Changes to a minibinder against a DUF721 domain-containing protein

Our target is a DUF721 domain-containing protein from Candidatus Yanofskybacteria, or possibly one domain of it: MFKSIGIITEKRKNFFKNRITKDNSVKDAMEEFLNIFFIKEKKLFKNKITVVISGNNLIISAPNKIVANEMAMRIGELTMIFKKKNLLFDRVIIK

We start from this minibinder of 83 residues: DKELDYYIKEISKILRKIARLLKKKRPKKRKKYIKKLRAYRYRFKIIKEGLKKGEDPELVKLAFKKLLRAAKKLYLEVKRDIQ

Structure prediction before any mutation:
């Protein structure tokens, strides 16, 4: 019986769903963090903060050193928000 | 800009006051306060560099305002720990 094609398609579908869900959870956690600590700055960012999952690492790109430093000072609070959403990373890198 | 000059002057003043207290007095948590002072001095440097590089003036003003508030809180905390 040759069932492998249907099974492979379903496994790929579930893989993409899980990745999309994780990406959305990271975006939601990041939005929550910005709303708590950077509410006045958000419109000045003009969506220039990017968040990328790379393996087991999270890479956050800030628009400048001022923002990067302020986020780094609150890394503990950011990690706590991620943990509440079951998001665990080996490293959180702020650039 | 008169507002930027105000923040730069006030932050410089309060950071110097904290440094003088930590030099002359020996609060119980002196190491913690020195660490915070160094972090605030670095933060001040970064914001001033951003201003020179032409970063958005509204972002710079907000960053200075937040730093001044934090530095004032640190100053009061240090004074309480001495007494």
């Amino acid at each position: 019986m040759f069932k492998s094609i249907g099974i492979i398609t379903e496994k790929r579908k579930n893989f993409f769903k899980n990745r999309i869900t994780k990406d959305n959870s990271v975006k939601d956690a990041m939005e929550e963090f910005l709303n708590i600590f950077f509410i006045k700055e958000k419109k000045l960012f003009k969506n220039k903060i990017t968040v990328v999952i790379s393996g087991n690492n999270l890479i956050i790109s800030a628009p400048n050193k001022i923002v990067a430093n302020e986020m780094a000072m609150r890394i503990g609070e950011l990690t706590m928000i991620f943990k509440k959403k079951n998001l665990l990373f080996d490293r959180v890198i702020i650039k | 800009d008169k507002e930027l000059d105000y923040y730069i002057k006030e932050i410089s003043k309060i950071l110097r006051k904290i440094a003088r207290l930590l030099k002359k007095k020996r609060p119980k948590k002196r190491k913690k306060y020195i660490k915070k002072l160094r972090a605030y001095r670095y933060r001040f440097k970064i914001i001033k560099e951003g201003l020179k590089k032409g970063e958005d003036p509204e972002l710079v003003k907000l960053a200075f305002k937040k730093l001044l508030r934090a530095a004032k809180k640190l100053y009061l905390e240090v004074k309480r720990d001495i007494q």

The site brings together two stretches of the target. One supplies F37, F38, L44 and F45, along with the charged K40 and E41. The other runs from N64, in a loop, into a helix carrying K65, I66, N69, E70 and M73.

On the binder's second helix, R43 lies against target M73, and I46 against target K65 and I66. Binder E55, in a loop, hydrogen bonds to target N64. The third helix contributes E58, L59, L62 and K66, the last forming salt bridges with target E41 and E70.

Every structure and outcome we will discuss is a prediction, with no affinity measurement behind it. Each variant is made from the current lead, the best design so far, and compared with it.

Variant 1. We begin with K29R, at a binder loop position that has no lasting contact with the target. The prediction comes out level. Arginine finds no steady partner either, so exchanging one positive side chain for another here probably matters little. We keep the starting design.

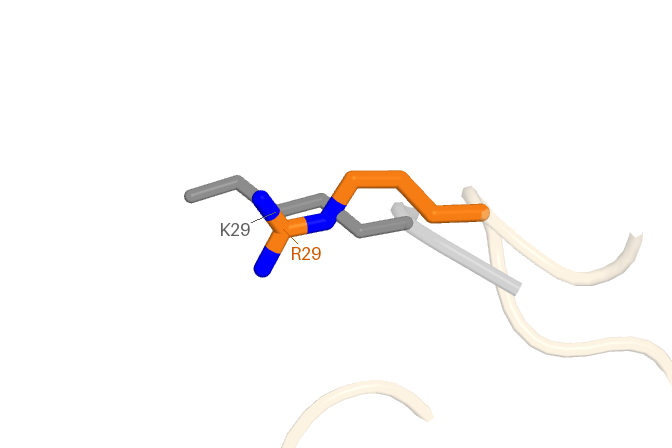
K29R, with the old side chain gray and the new one orange; target residues, blue in these close-ups, are too distant to appear here. The close-ups each come from a single predicted structure, whose polar contacts are dashed; some don't hold up in repeat predictions, and the text doesn't count them.

Variant 2. Next is A63D, on the third helix, where alanine just grazes target I66 and E70. This variant comes out far behind in the prediction, and it cannot be placed reliably on the target. A plausible reason is that aspartate brings a negative charge next to acidic E70 and nonpolar I66, where it would shed water with little compensation.

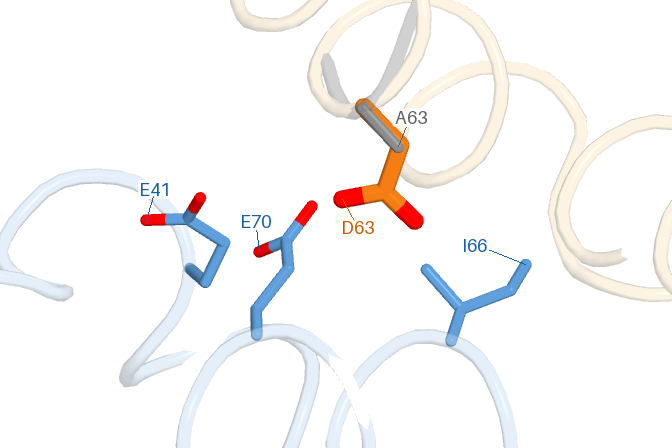
A63D, overlaid on the earlier design's pose, with target E41, I66 and E70.

Variant 3. Now we pair L59A with L62E, both on the third helix. Binder L59 rests against target V67, and L62 against target K40 and E41. The prediction puts the pair far behind, with no dependable bound arrangement. Alanine removes nonpolar surface, and glutamate may be repelled by target E41. Either change, or both, could be responsible.

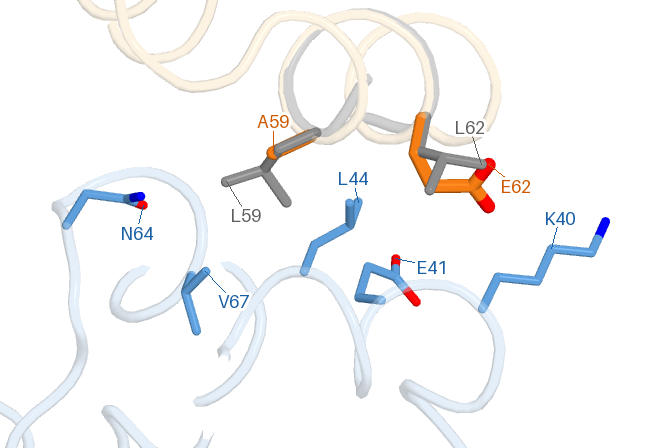
L59A and L62E, overlaid on the earlier design's pose, with target K40, E41, L44, N64 and V67.

Variant 4. D81N removes a charge near the end of the third helix, where aspartate has no regular target partner. The result is a tie, and asparagine likewise stays out of the interface. A close approach between two positive residues, binder K65 and target K40, disappears without evident benefit.

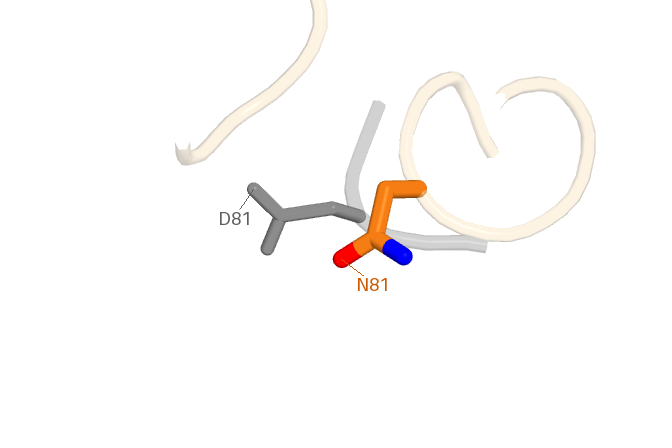
D81N, with no target residue near enough to show.

Variant 5. Here P27V accompanies I46A. Binder P27 is a loop residue outside the interface, while I46 sits against target K65 and I66. Together they come out behind in the prediction. A46 only brushes target K65, I66 and N69, and V27 makes no steady contact. Lost packing at position 46 is the natural suspect, though this pair cannot exclude an effect of removing the proline.

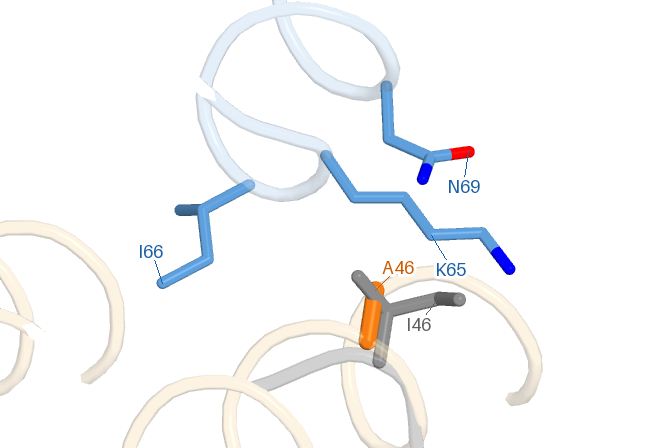
I46A beside target K65, I66 and N69.

Variant 6. Now take I46A alone, shortening that same side chain against target K65 and I66. It too falls behind, so this change is enough to do harm. Alanine settles against target N69, while binder E55 loses its hydrogen bond to target N64 and binder L59 leaves target V67. A new salt bridge from binder R43 to target E70 does not make up the difference. Isoleucine's bulk probably helps seat the second helix.

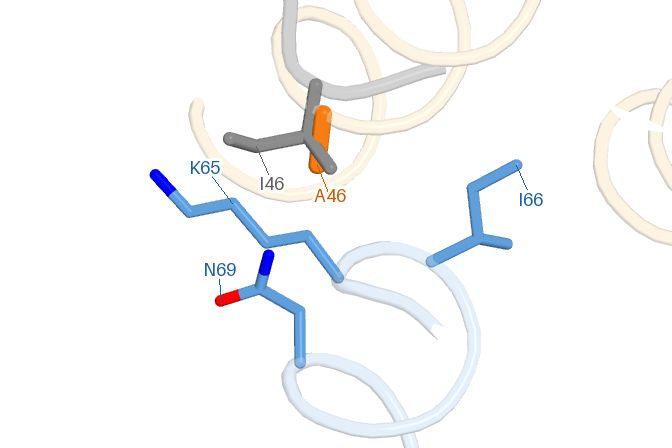
I46A as a single change, with target K65, I66 and N69.

Variant 7. E55N alters the binder loop residue that both touches target N64 and hydrogen bonds to it. The variant finishes about even with the current lead. The shorter, neutral asparagine keeps the contact but gives up the hydrogen bond, which suggests that this bond contributes little.

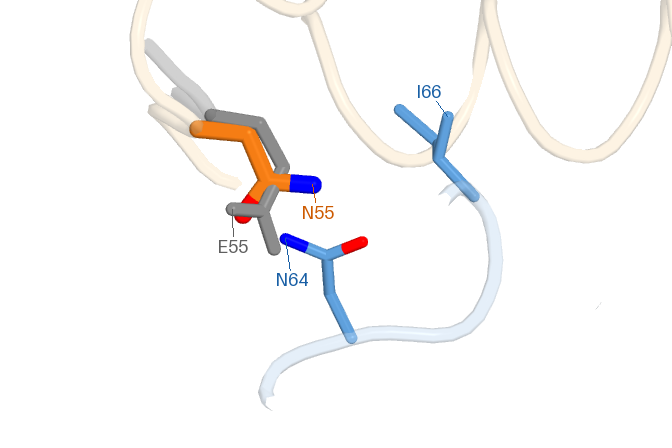
E55N near target N64 and I66.

Variant 8. We return to the third helix with L59I and A63Q. The leucine touches target V67, and the alanine lightly meets target I66 and E70. This combination lands far behind in the prediction, and no trustworthy complex emerges. Glutamine may put a polar amide where its hydrogen bonds go unsatisfied, but we cannot separate that from the altered branching at position 59.

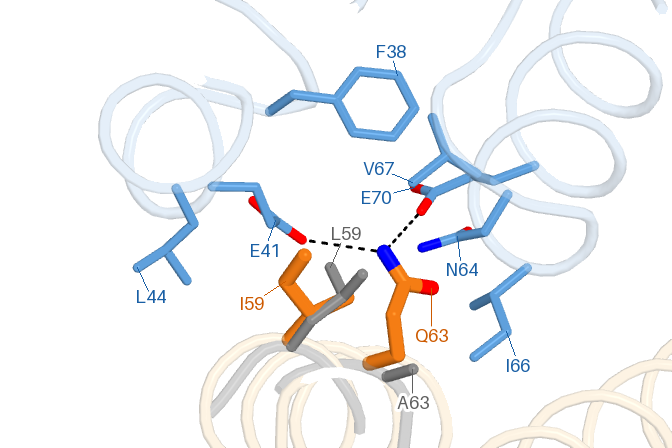
L59I and A63Q among target F38, E41, L44, N64, I66, V67 and E70.

Variant 9. E55L and E58K replace two binder glutamates, which contact target N64 and L44 respectively. The prediction is essentially unchanged. Leucine still meets N64 and lysine still meets L44, although binder L59 slips away from target V67. With one charge removed and another reversed, neither position appears to need an acid.

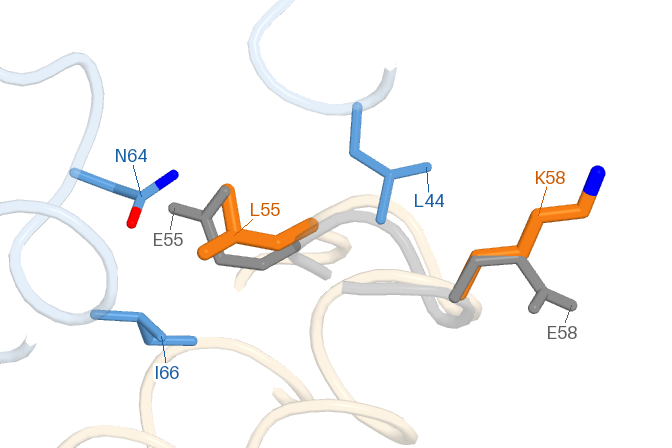
E55L and E58K with target L44, N64 and I66.

Variant 10. Consider Y42W with E58S. Binder Y42, on the second helix, skims target N69, while E58 leans on target L44. Again the comparison is level, so the starting design remains the current lead. Tryptophan hydrogen bonds to N69, and even the small serine reaches L44. Both positions seem permissive, unless the two effects cancel.

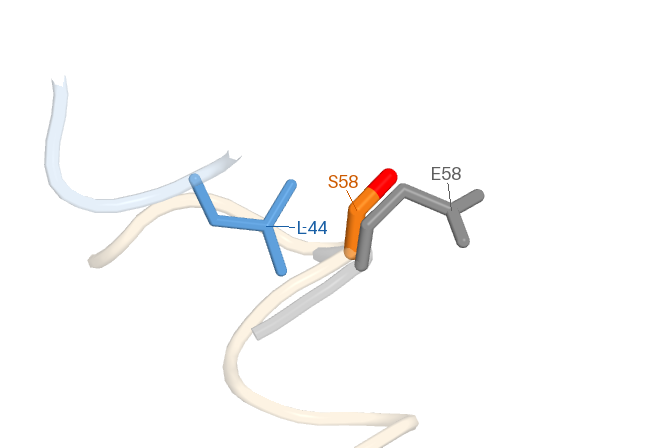
E58S next to target L44.

Variant 11. A39G comes together with L62I. Binder A39, on the second helix, has no persistent target contact, and L62 lies along target K40 and E41. The variant comes out far ahead in the prediction and becomes the current lead, carrying both changes forward. I62 keeps the same partners, and G39 still has none. Elsewhere, binder L59 trades target V67 for F45 and I66, and binder R43 gains a salt bridge to target E70. The hydrogen bond from binder E55 goes, as does the approach of binder K65 to target K40. The binder may be settling more snugly onto nonpolar surface, but we cannot credit either change alone.

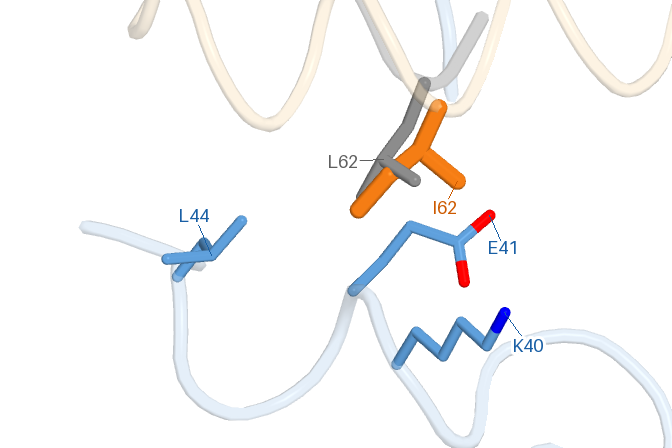
L62I with target K40, E41 and L44.

Variant 12. On this background we try Y42Q and I62R. Binder Y42 now rests on target N69, and I62 on target K40 and E41. The pair comes out behind. Glutamine loses hold of N69, while arginine forms a salt bridge with E41 but also brings its positive charge close to K40. Binder L59 shifts from target I66 back to V67, binder R43 loses its salt bridge, and binder K66 loses a hydrogen bond to the backbone of target F37. Arginine may be disturbing the fit, though its effect is not isolated.

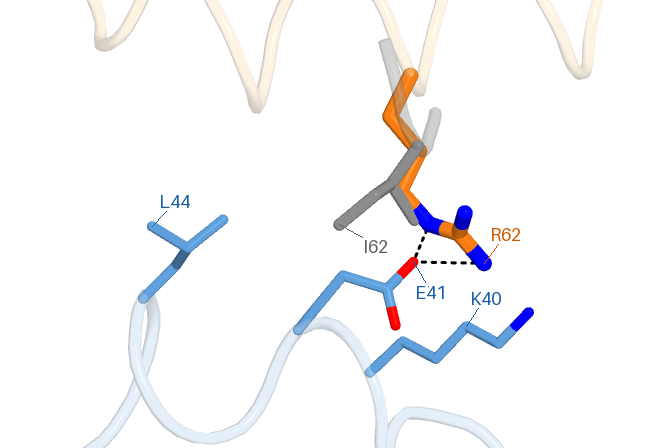
I62R with target K40, E41 and L44.

Variant 13. Y42Q appears again, now with A63F. In the current lead the tyrosine contacts target N69, and the alanine only grazes target I66. The prediction comes out level, and neither change is kept. Q42 has no steady partner, but F63 reaches target F38, E41, F45, I66 and E70, while binder K66 loses its salt bridge to target E70. Gains and losses may offset each other. Since a large ring fits here, at least on this background, the earlier trouble at position 63 looks more like polarity than size.

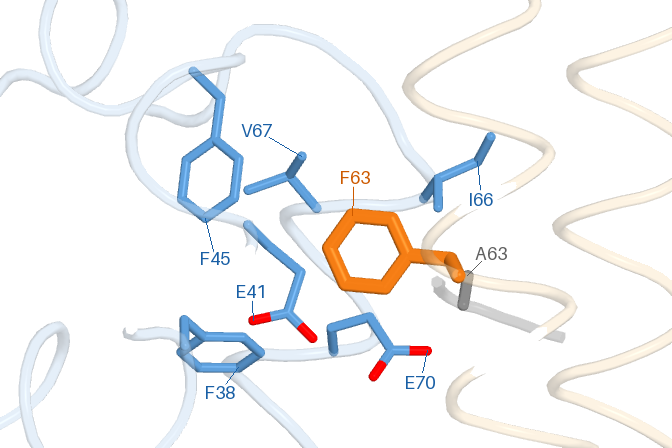
A63F among target F38, E41, F45, I66, V67 and E70.

Variant 14. Y42R, on its own, replaces the ring lying against target N69. The variant runs even with the current lead. Arginine makes no lasting contact, and binder I46 picks up N69. The tyrosine's contact therefore seems dispensable, which points toward I62R as the likelier liability in variant 12.

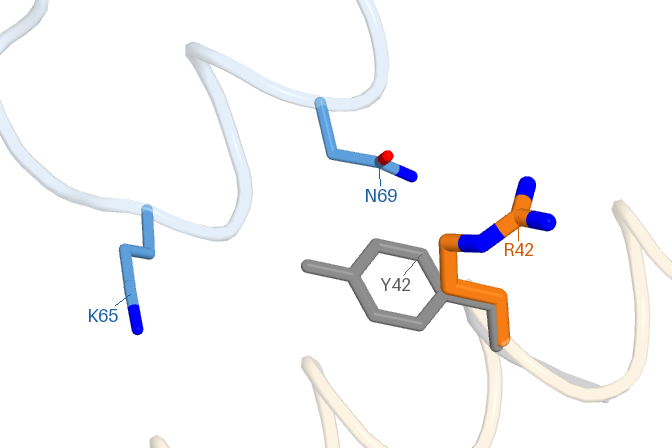
Y42R near target K65 and N69.

Variant 15. One position along, R43F replaces an arginine that forms a salt bridge with target E70 and lies against target M73. It comes out ahead in the prediction, and we carry it forward in the current lead. The salt bridge is gone, but phenylalanine spreads across target I66, N69, E70 and M73. A broad nonpolar ring probably suits this helical face, covering isoleucine, methionine and the carbon portions of their polar neighbours better than a flexible, charged chain does.

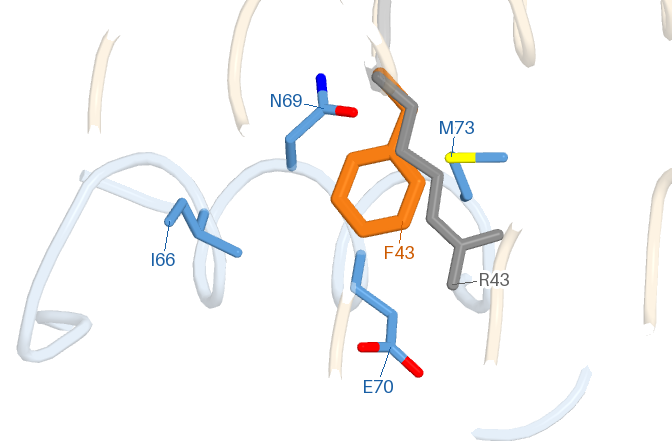
R43F against target I66, N69, E70 and M73.

Variant 16. A63S adds a hydroxyl to the binder alanine that lightly touches target I66. The prediction shows no real difference, so alanine stays. Serine makes the same glancing contact, and a small, neutral polar group is apparently tolerated. Binder L59 moves from target L44, F45 and I66 to E41, and the contacts do not explain why that carries no clear cost.

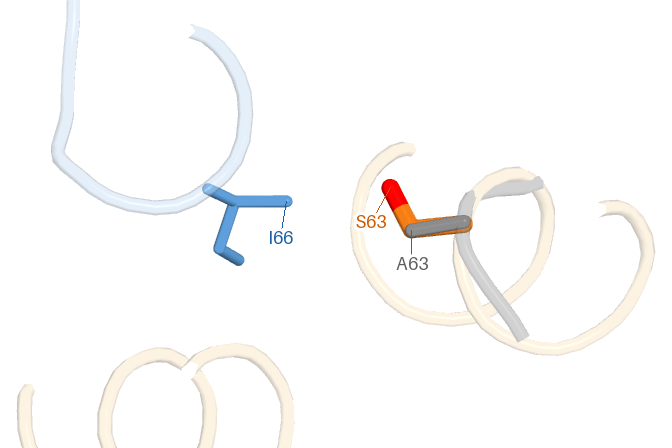
A63S beside target I66.

Variant 17. A70F enlarges a residue on the binder's third helix that has no consistent contact with the target. This one ties with the current lead and is not retained. The ring does reach target M73 and R74, but perhaps remains too exposed at the rim of the site to add much.

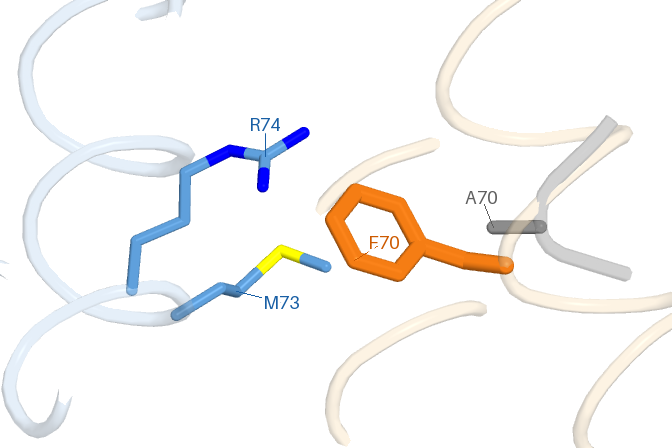
A70F with target M73 and R74.

Variant 18. F43L exchanges the binder ring covering target I66, N69, E70 and M73 for a smaller nonpolar side chain. The prediction places it behind. Leucine keeps E70 and M73 but no longer reaches I66 or N69. Binder L59 also comes off target I66, and binder K66 packs less closely with target E70. Being nonpolar seems insufficient here, and the ring's breadth probably matters.

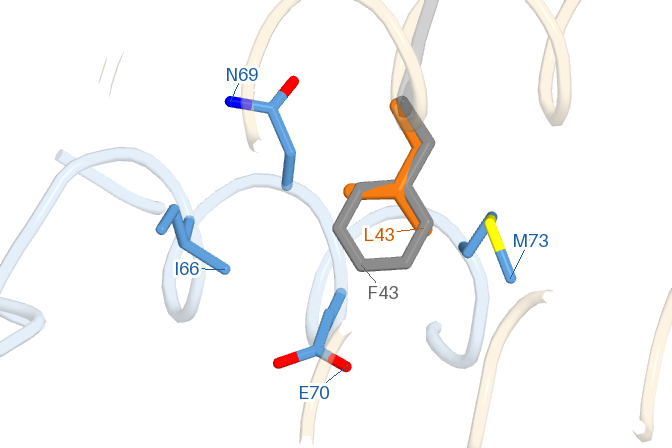
F43L against target I66, N69, E70 and M73.

The best design overall is variant 15, which carries A39G, R43F and L62I: DKELDYYIKEISKILRKIARLLKKKRPKKRKKYIKKLRGYRYFFKIIKEGLKKGEDPELVKIAFKKLLRAAKKLYLEVKRDIQ

It comes out far ahead of the starting design in the prediction, and its interface is modelled with confidence.

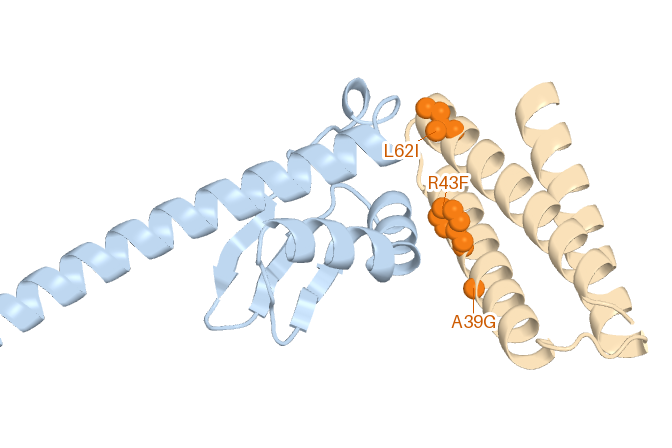
The whole final complex, with the target pale blue, the binder pale orange and the side chains that differ from the start as orange spheres.

So what does this target want? The predictions favor nonpolar coverage of its helix around I66 and M73. On the binder's second helix, that means phenylalanine at 43, in preference to arginine or leucine, and isoleucine's bulk at 46. Binder I47 and Y40 also touch target I66 and M73 respectively, though neither is varied here.

On the third helix, the favored design has L59 against target L44, F45 and I66, and I62 along target K40 and E41. The evidence for I62 comes jointly with G39, so the two are best kept together. Binder K66, also unvaried, supplies a positive charge between target E41 and E70 and a hydrogen bond to the backbone of target F37.

The predictions argue against alanine at binder position 46 and aspartate at 63. Less certainly, because the changes come in pairs, they disfavor a charge at 62, glutamine at 63, and alanine or isoleucine at 59. Binder positions 42, 55 and 58 accept quite different side chains, and extra contacts at the rim bring no clear predicted gain.